The target is a RICIN domain-containing protein from Actinoplanes, and the surface our binder covers is a patch of strands and loops rich in valine, leucine and phenylalanine, with a few charged residues among them. The binder is a 63-residue miniprotein with an N-terminal loop and three helices.

Target sequence: MLRRALVSLLAVLVFLPTAQAQAAPAVIAAPAVLAAPAAPAALGEVVVPAVAGPVDLVGLDFQVINAGSKWCLTSELTELPCARSDPYKWRFRPVDVTGQVELLSVKTGRCLGMPGGTRQAGARAGLEPCGAVQSRRWQLRDSVGETAKVVNSLTGQCLQIASGVAVQDSCAGTGGARRWTVRVLSMPIPGLM

Starting binder: MKDFDLTREMVDDILNLIYFLENGLYDDFLKYAEKLKEKYSKQPEFYEAKYSYFMPVYKKLKQ

Predicted starting complex, target first:
Amino acid sequence: MLRRALVSLLAVLVFLPTAQAQAAPAVIAAPAVLAAPAAPAALGEVVVPAVAGPVDLVGLDFQVINAGSKWCLTSELTELPCARSDPYKWRFRPVDVTGQVELLSVKTGRCLGMPGGTRQAGARAGLEPCGAVQSRRWQLRDSVGETAKVVNSLTGQCLQIASGVAVQDSCAGTGGARRWTVRVLSMPIPGLM
Amino acid sequence: MKDFDLTREMVDDILNLIYFLENGLYDDFLKYAEKLKEKYSKQPEFYEAKYSYFMPVYKKLKQ
Repeated sequence: MLRRALVSLLAVLVFLPTAQAQAAPAVIAAPAVLAAPAAPAALGEVVVPAVAGPVDLVGLDFQVINAGSKWCLTSELTELPCARSDPYKWRFRPVDVTGQVELLSVKTGRCLGMPGGTRQAGARAGLEPCGAVQSRRWQLRDSVGETAKVVNSLTGQCLQIASGVAVQDSCAGTGGARRWTVRVLSMPIPGLM
Repeated sequence: MKDFDLTREMVDDILNLIYFLENGLYDDFLKYAEKLKEKYSKQPEFYEAKYSYFMPVYKKLKQ
């Protein structure tokens, strides 16, 4: 018990002091976003139709890859060998400065969550309309290299694969089924336009 | 340009750029993008996957 707590502390120490997992949210919690989302840091640029450029950056697609299987989470909330079509694509939408994100399915336009806010361990995840609902928000925690746990903001449980299906369950343990790699997909970038 | 598996730090950095752009915080976006250009200058695979995607927007905002 004490020695296992020390080993867990040593693993945490390796990541805490030098791993940016705990310190990385400092940028997400950055004071700059506290000033006001609508604050016109560049007043003239805000007055110029802001729709002219920056909003066209939407379209950074990600894959959410199970560390145990190396398979991609799909819009059917199953895992399959990764592919580049829309069912295999997700968008991470930051919703505040605390590191919470919405996981938006590119195929469906809906967000990953726990239906009805269920707290039952082993319950299947679902896709629901995106919005300010804690059961549809997630956080990356306990990172190790290119893997992390994906933790539900309402329930505190971890996204996992059980028998090929996405569920929430305990974050305890060392299994790869509860750990995920986030892959950013490249897109051709037109020249300057 | 190639797909890239991300560390937590890389995910957080991308999310901050997205947050700044979606909220119209363009000065913050520019300052942060400059920091990231230096931070990842020796990781060409990540730099190409990330900054080449943001570079057209970055250049437009600096005009």

Every structure and verdict here reflects how a prediction model sees the interface, and none comes from an experiment. Each mutant is built on and compared with the best design so far, called the reference, and all substitutions are in the binder.

What does L6Y do in the N-terminal loop? It is predicted to be harmful. Binder L6 nestles against target F62, V182 and V184, while its backbone hydrogen-bonds to that of V182. With tyrosine there, the binder cannot be placed reliably, perhaps because a larger ring with a polar tip fits this greasy spot poorly.

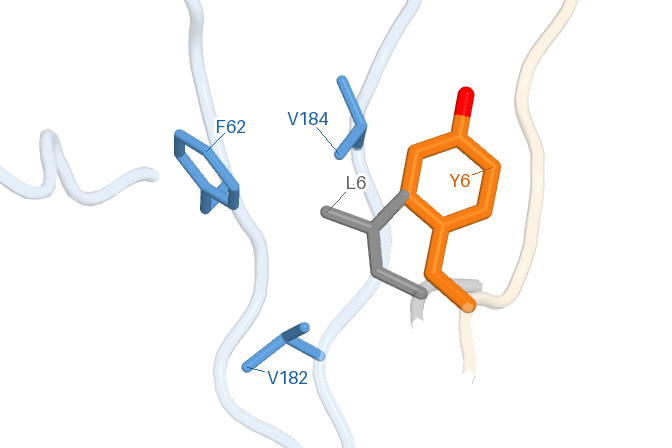
L6Y beside target F62, V182 and V184, with the old side chain in gray, the new one in orange and target residues in blue. The close-ups each come from a single predicted structure, whose polar contacts are dashed; the description keeps to bonds found in a majority of the models.

How about a smaller side chain there, in L6V/V57I? This pair is also predicted to be harmful, and its pose is uncertain. Valine may be too short to fill the space leucine occupies. However, binder V57 in helix 3 grazes target L57, so the second substitution could contribute.

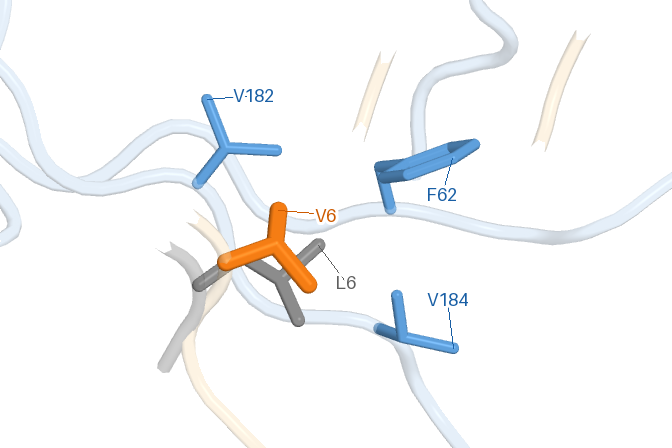
L6V with target F62, V182 and V184.

What happens when D3S/L15F changes both the loop and helix 1? The predicted effect is harmful. Binder D3 forms a salt bridge with target R84 and hydrogen-bonds to S186, while binder L15 rests on target F92, P94 and V101. The mutant has no dependable pose. Serine gives up the charge and phenylalanine may crowd the patch, and either could be responsible.

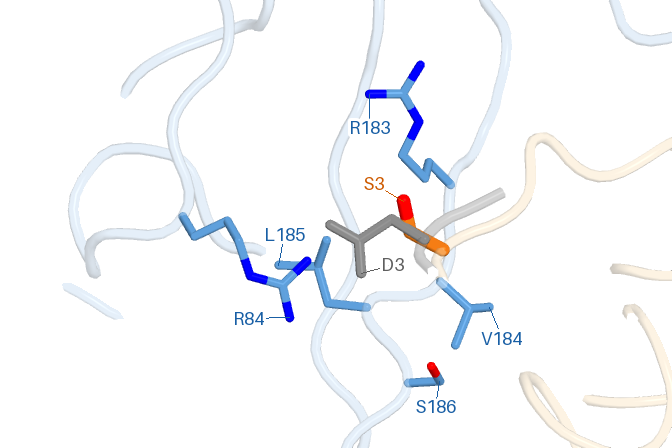
D3S near target R84, R183, L185 and S186.

How does D5Q/Y26N fare? It is predicted to be very harmful, leaving the binder's placement unresolved. Binder D5 sits near the like-charged target E146 but forms a salt bridge with R183. Neutral glutamine would remove both the repulsion and the attraction, possibly a poor trade. Binder Y26, in helix 2, has no lasting target contact, though it might support the fold.

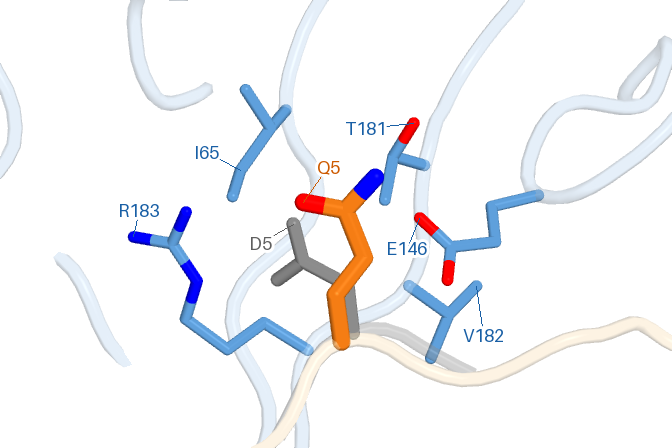
D5Q overlaid on the reference pose, with target E146, T181 and R183.

And two new tyrosines, D5Y/P56Y? The prediction is that they are harmful. Tyrosine cannot reproduce the salt bridge to target R183, and in helix 3 it replaces a proline that only brushes target P190. With no trustworthy pose and two changes at once, the cause stays open.

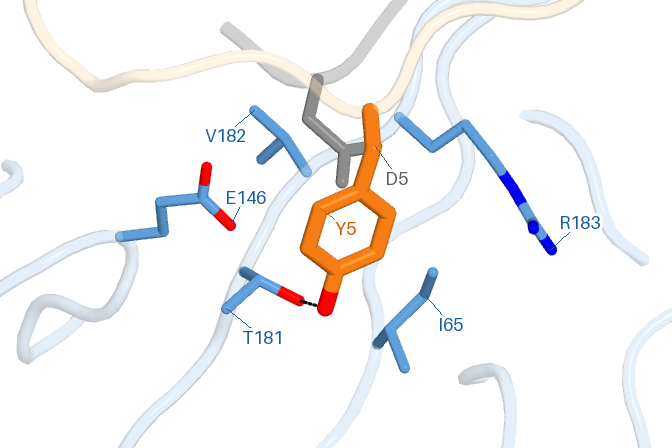
D5Y next to target E146, T181 and R183.

Does glutamine behave differently in D5Q/D28E? This mutant is predicted to be harmful too, though less so than D5Q/Y26N, and again it lacks a clear pose. Binder D28 in helix 2 makes no consistent target contact, and glutamate keeps its charge. That makes the loss of D5 the likelier cause, although D5Q is never tested alone.

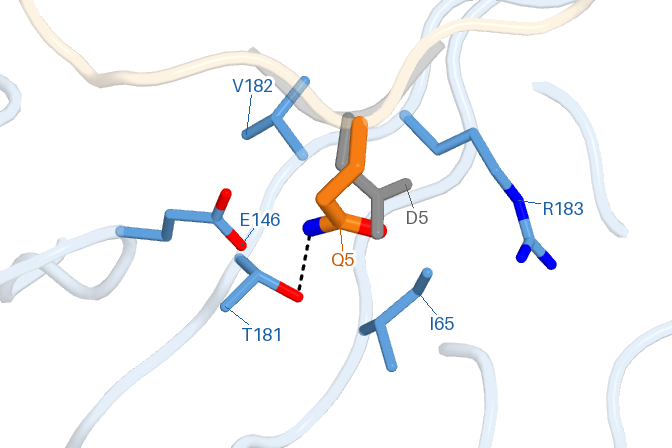
D5Q alongside target E146, T181 and R183.

What if the loop's aromatic ring moves, as in F4N/L6F? The move is predicted to be harmful, with no reliable placement. Binder F4 pairs with target V184 through a backbone hydrogen bond, which asparagine could in principle keep. Mutants with tyrosine, valine and phenylalanine at binder position 6 all fall behind, suggesting that leucine's shape matters as well as its greasiness.

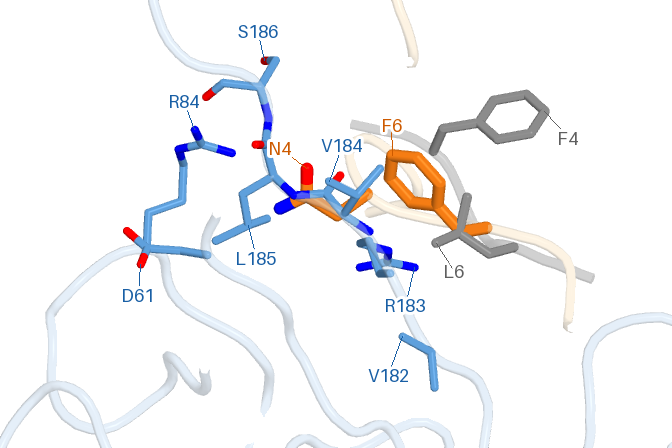
F4N/L6F overlaid on the reference pose, near target R84 and V182 through S186.

What comes of D27F, in helix 2? It is predicted to be harmless but brings no gain, so the reference stays. The pose shifts, yet neither aspartate nor phenylalanine steadily touches the target, which may be why such a drastic chemical change matters so little.

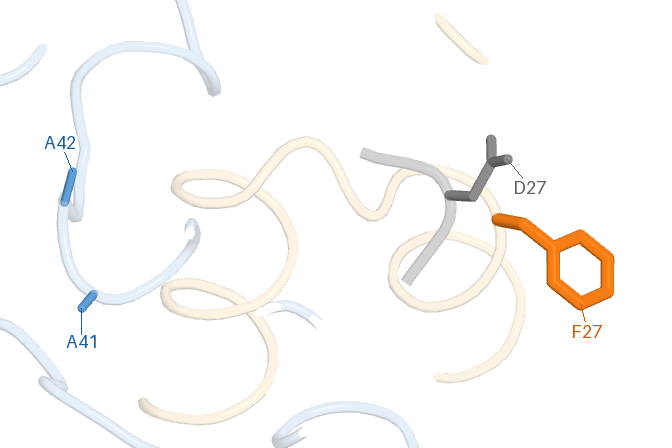
D27F with target A41 and A42.

What does E9R/D13N do in helix 1? It comes out as very harmful in the prediction, and the pose becomes uncertain. Neither original residue holds a target contact, so the contacts offer no explanation. Removing two negative charges and adding a positive one might disturb the binder's own electrostatics.

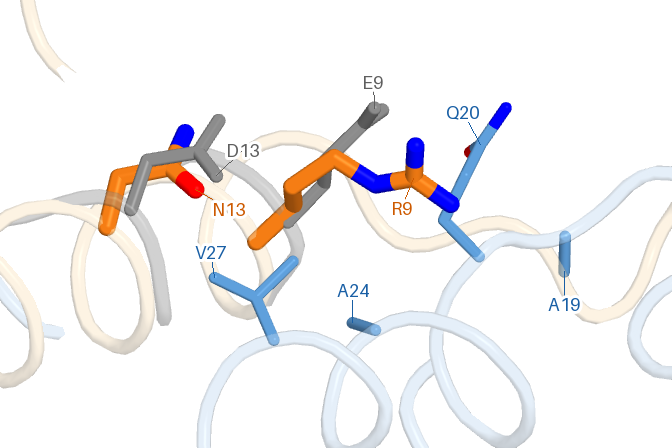
E9R/D13N overlaid on the reference pose, with target A19, Q20, A24 and V27.

How does helix 3 take F54Q/L61V? These substitutions are predicted to be very harmful. Neither F54 nor L61 consistently meets the target in the reference, and the mutant cannot be positioned with confidence. Both are large hydrophobic residues, so polar or smaller replacements might loosen the packing between the binder's helices.

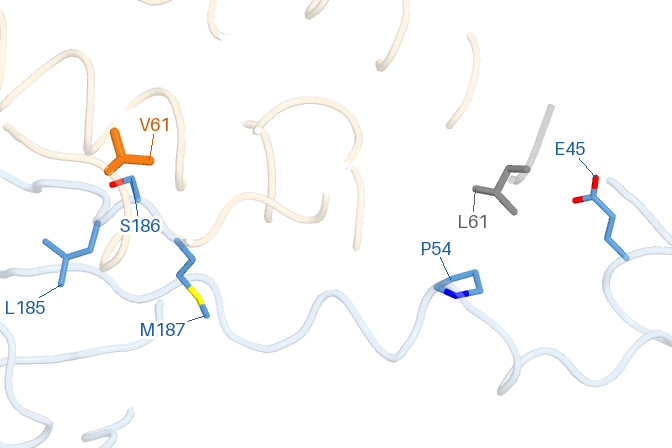
L61V overlaid on the reference pose, with target P54, L185, S186 and M187.

Does K60R, in the same helix, make a difference? It is predicted to be harmless, roughly level with the reference, and is not kept. Lysine skims target M193, whereas arginine skims P54 and V55 in a shifted pose, and binder L6 loses its packing against target V182. One glancing contact seems about as useful as the other.

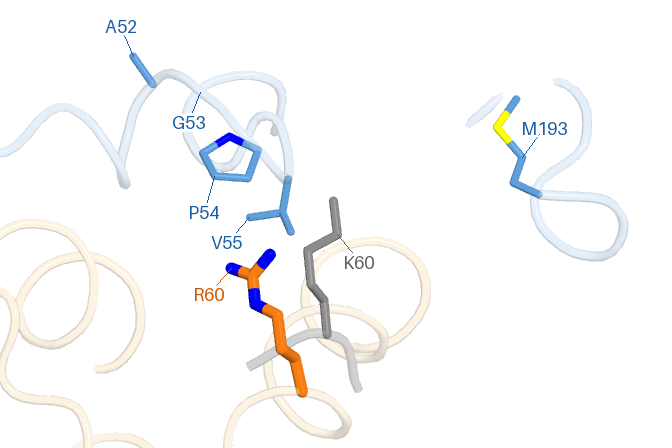
K60R near target P54, V55 and M193.

What about the single charge reversal E9K? The model predicts harm and finds no settled pose. Binder E9 has no stable target contact to account for this. Still, both mutants with a positive residue here do worse, and this one isolates the position.

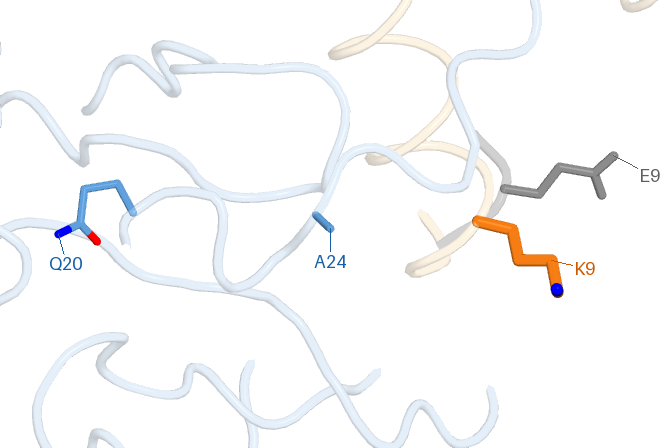
E9K with target Q20 and A24.

Where does V11L/F54S lead? It is predicted to be harmful, with the placement again in doubt. Binder V11 in helix 1 lies against target L140 and V182, where leucine may be too bulky. Alternatively, the cost may come from making binder F54 polar, a feature shared with F54Q/L61V.

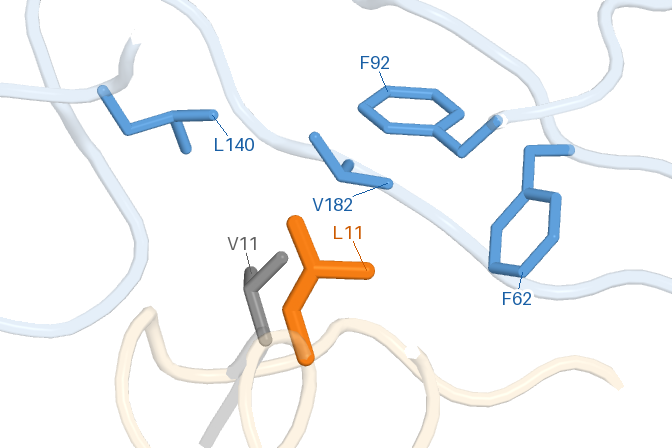
V11L among target F62, F92, L140 and V182.

What do the positive charges of D3R/L15K bring? They are predicted to be very harmful, and no credible pose emerges. In the reference arrangement, arginine would face target R84 with a like charge, and lysine would put a charge against the hydrophobic F92, P94 and V101. Either mismatch could explain why this does worse than D3S/L15F.

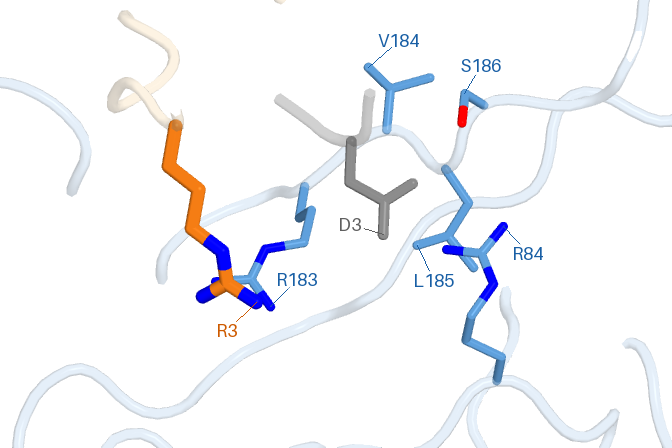
D3R overlaid on the reference pose, beside target R84, R183 and S186.

How does K2R, near the start of the loop, turn out? It is predicted to be helpful and becomes the new reference. Lysine and arginine both merely graze target S186, so the local contact does not explain the gain. The pose shifts, however: binder L21 now packs against target V58, while binder Y53 loses its hydrogen bond to the backbone of target L57.

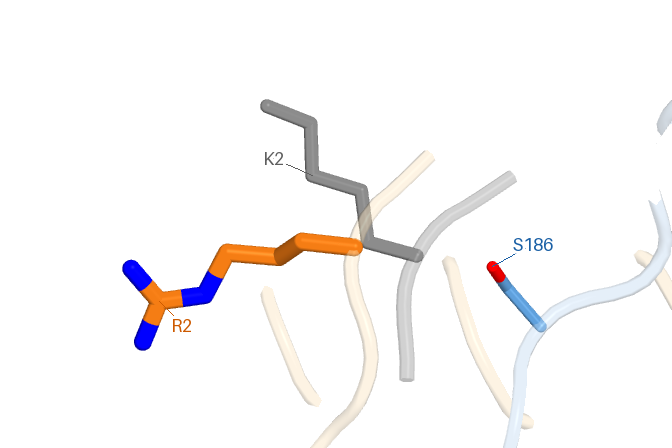
K2R beside target S186.

With K2R in place, what does A49S/S52A do in helix 3? The pair is predicted to be very helpful and is carried into the reference. Neither position steadily contacts the target before or after, but the binder moves. Its I18 gains packing against target V58 and F62, and its Y19 against target D96, while its Y53 slips off target G59. The substitutions may adjust how the helices sit together and so seat helix 1 better, though neither can be credited alone.

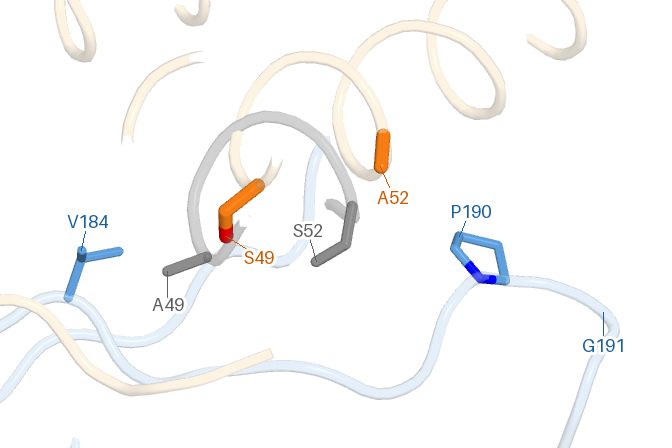
A49S/S52A with target V184, P190 and G191.

What follows from D5S/Y19M on this reference? It is predicted to be very harmful and is dropped. Serine loses the salt bridge to target R183 and only grazes its neighbors. Methionine still reaches target P94 and V97, but not V95 and D96, which the tyrosine also covers. In the shifted pose, binder M1 gains packing on target S186, but binder L6, L15 and I18 lose theirs on target V182, V101 and F62, respectively. Either substitution, or both, may be loosening the hydrophobic center of the interface.

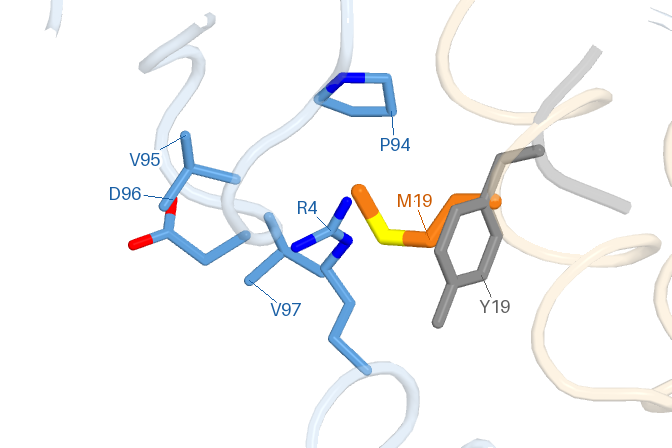
Y19M against target P94, V95, D96 and V97.

The best design overall is K2R/A49S/S52A, predicted to be far better than the start and modeled with a confident interface.

Final binder: MRDFDLTREMVDDILNLIYFLENGLYDDFLKYAEKLKEKYSKQPEFYESKYAYFMPVYKKLKQ

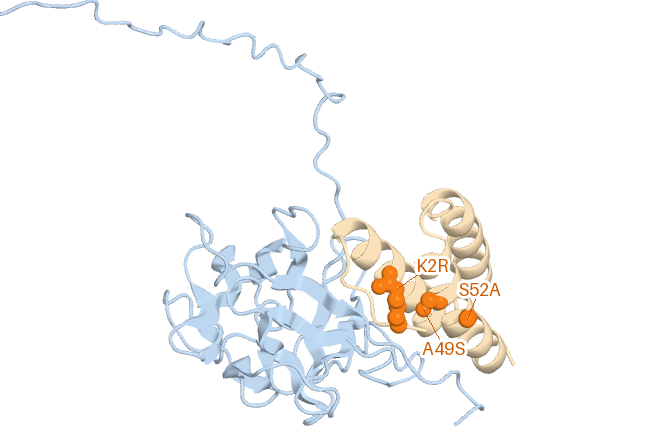
The final complex, with the target in pale blue, the binder in pale orange and the K2R/A49S/S52A side chains as orange spheres.

For this target, the predictions favor a binder whose N-terminal loop pairs with a strand, with the backbones of binder F4 and L6 hydrogen-bonded to target V184 and V182. They favor leucine at binder position 6 and aspartates at 3 and 5, facing target R84 and R183, although the evidence for the aspartates comes from double substitutions. Helix 1 supplies a hydrophobic face: binder V11, I14, L15 and I18 cover the patch around target F62, F92, P94 and L140, and the broad ring of binder Y19 spans target P94 to V97. Binder L21, Y53, F54 and V57 add packing around target V58 and L60, with Y53 also hydrogen-bonding to that loop's backbone.

The models argue against resizing binder L6 or making position 9 positive. With less certainty, they also disfavor removing the loop's aspartates, enlarging V11, putting bulk or charge at L15, replacing Y19 with methionine, or making F54 polar. They favor keeping arginine at binder position 2 and the S49/A52 pair, which hardly meet the target themselves but appear to improve how the rest of the binder sits on it.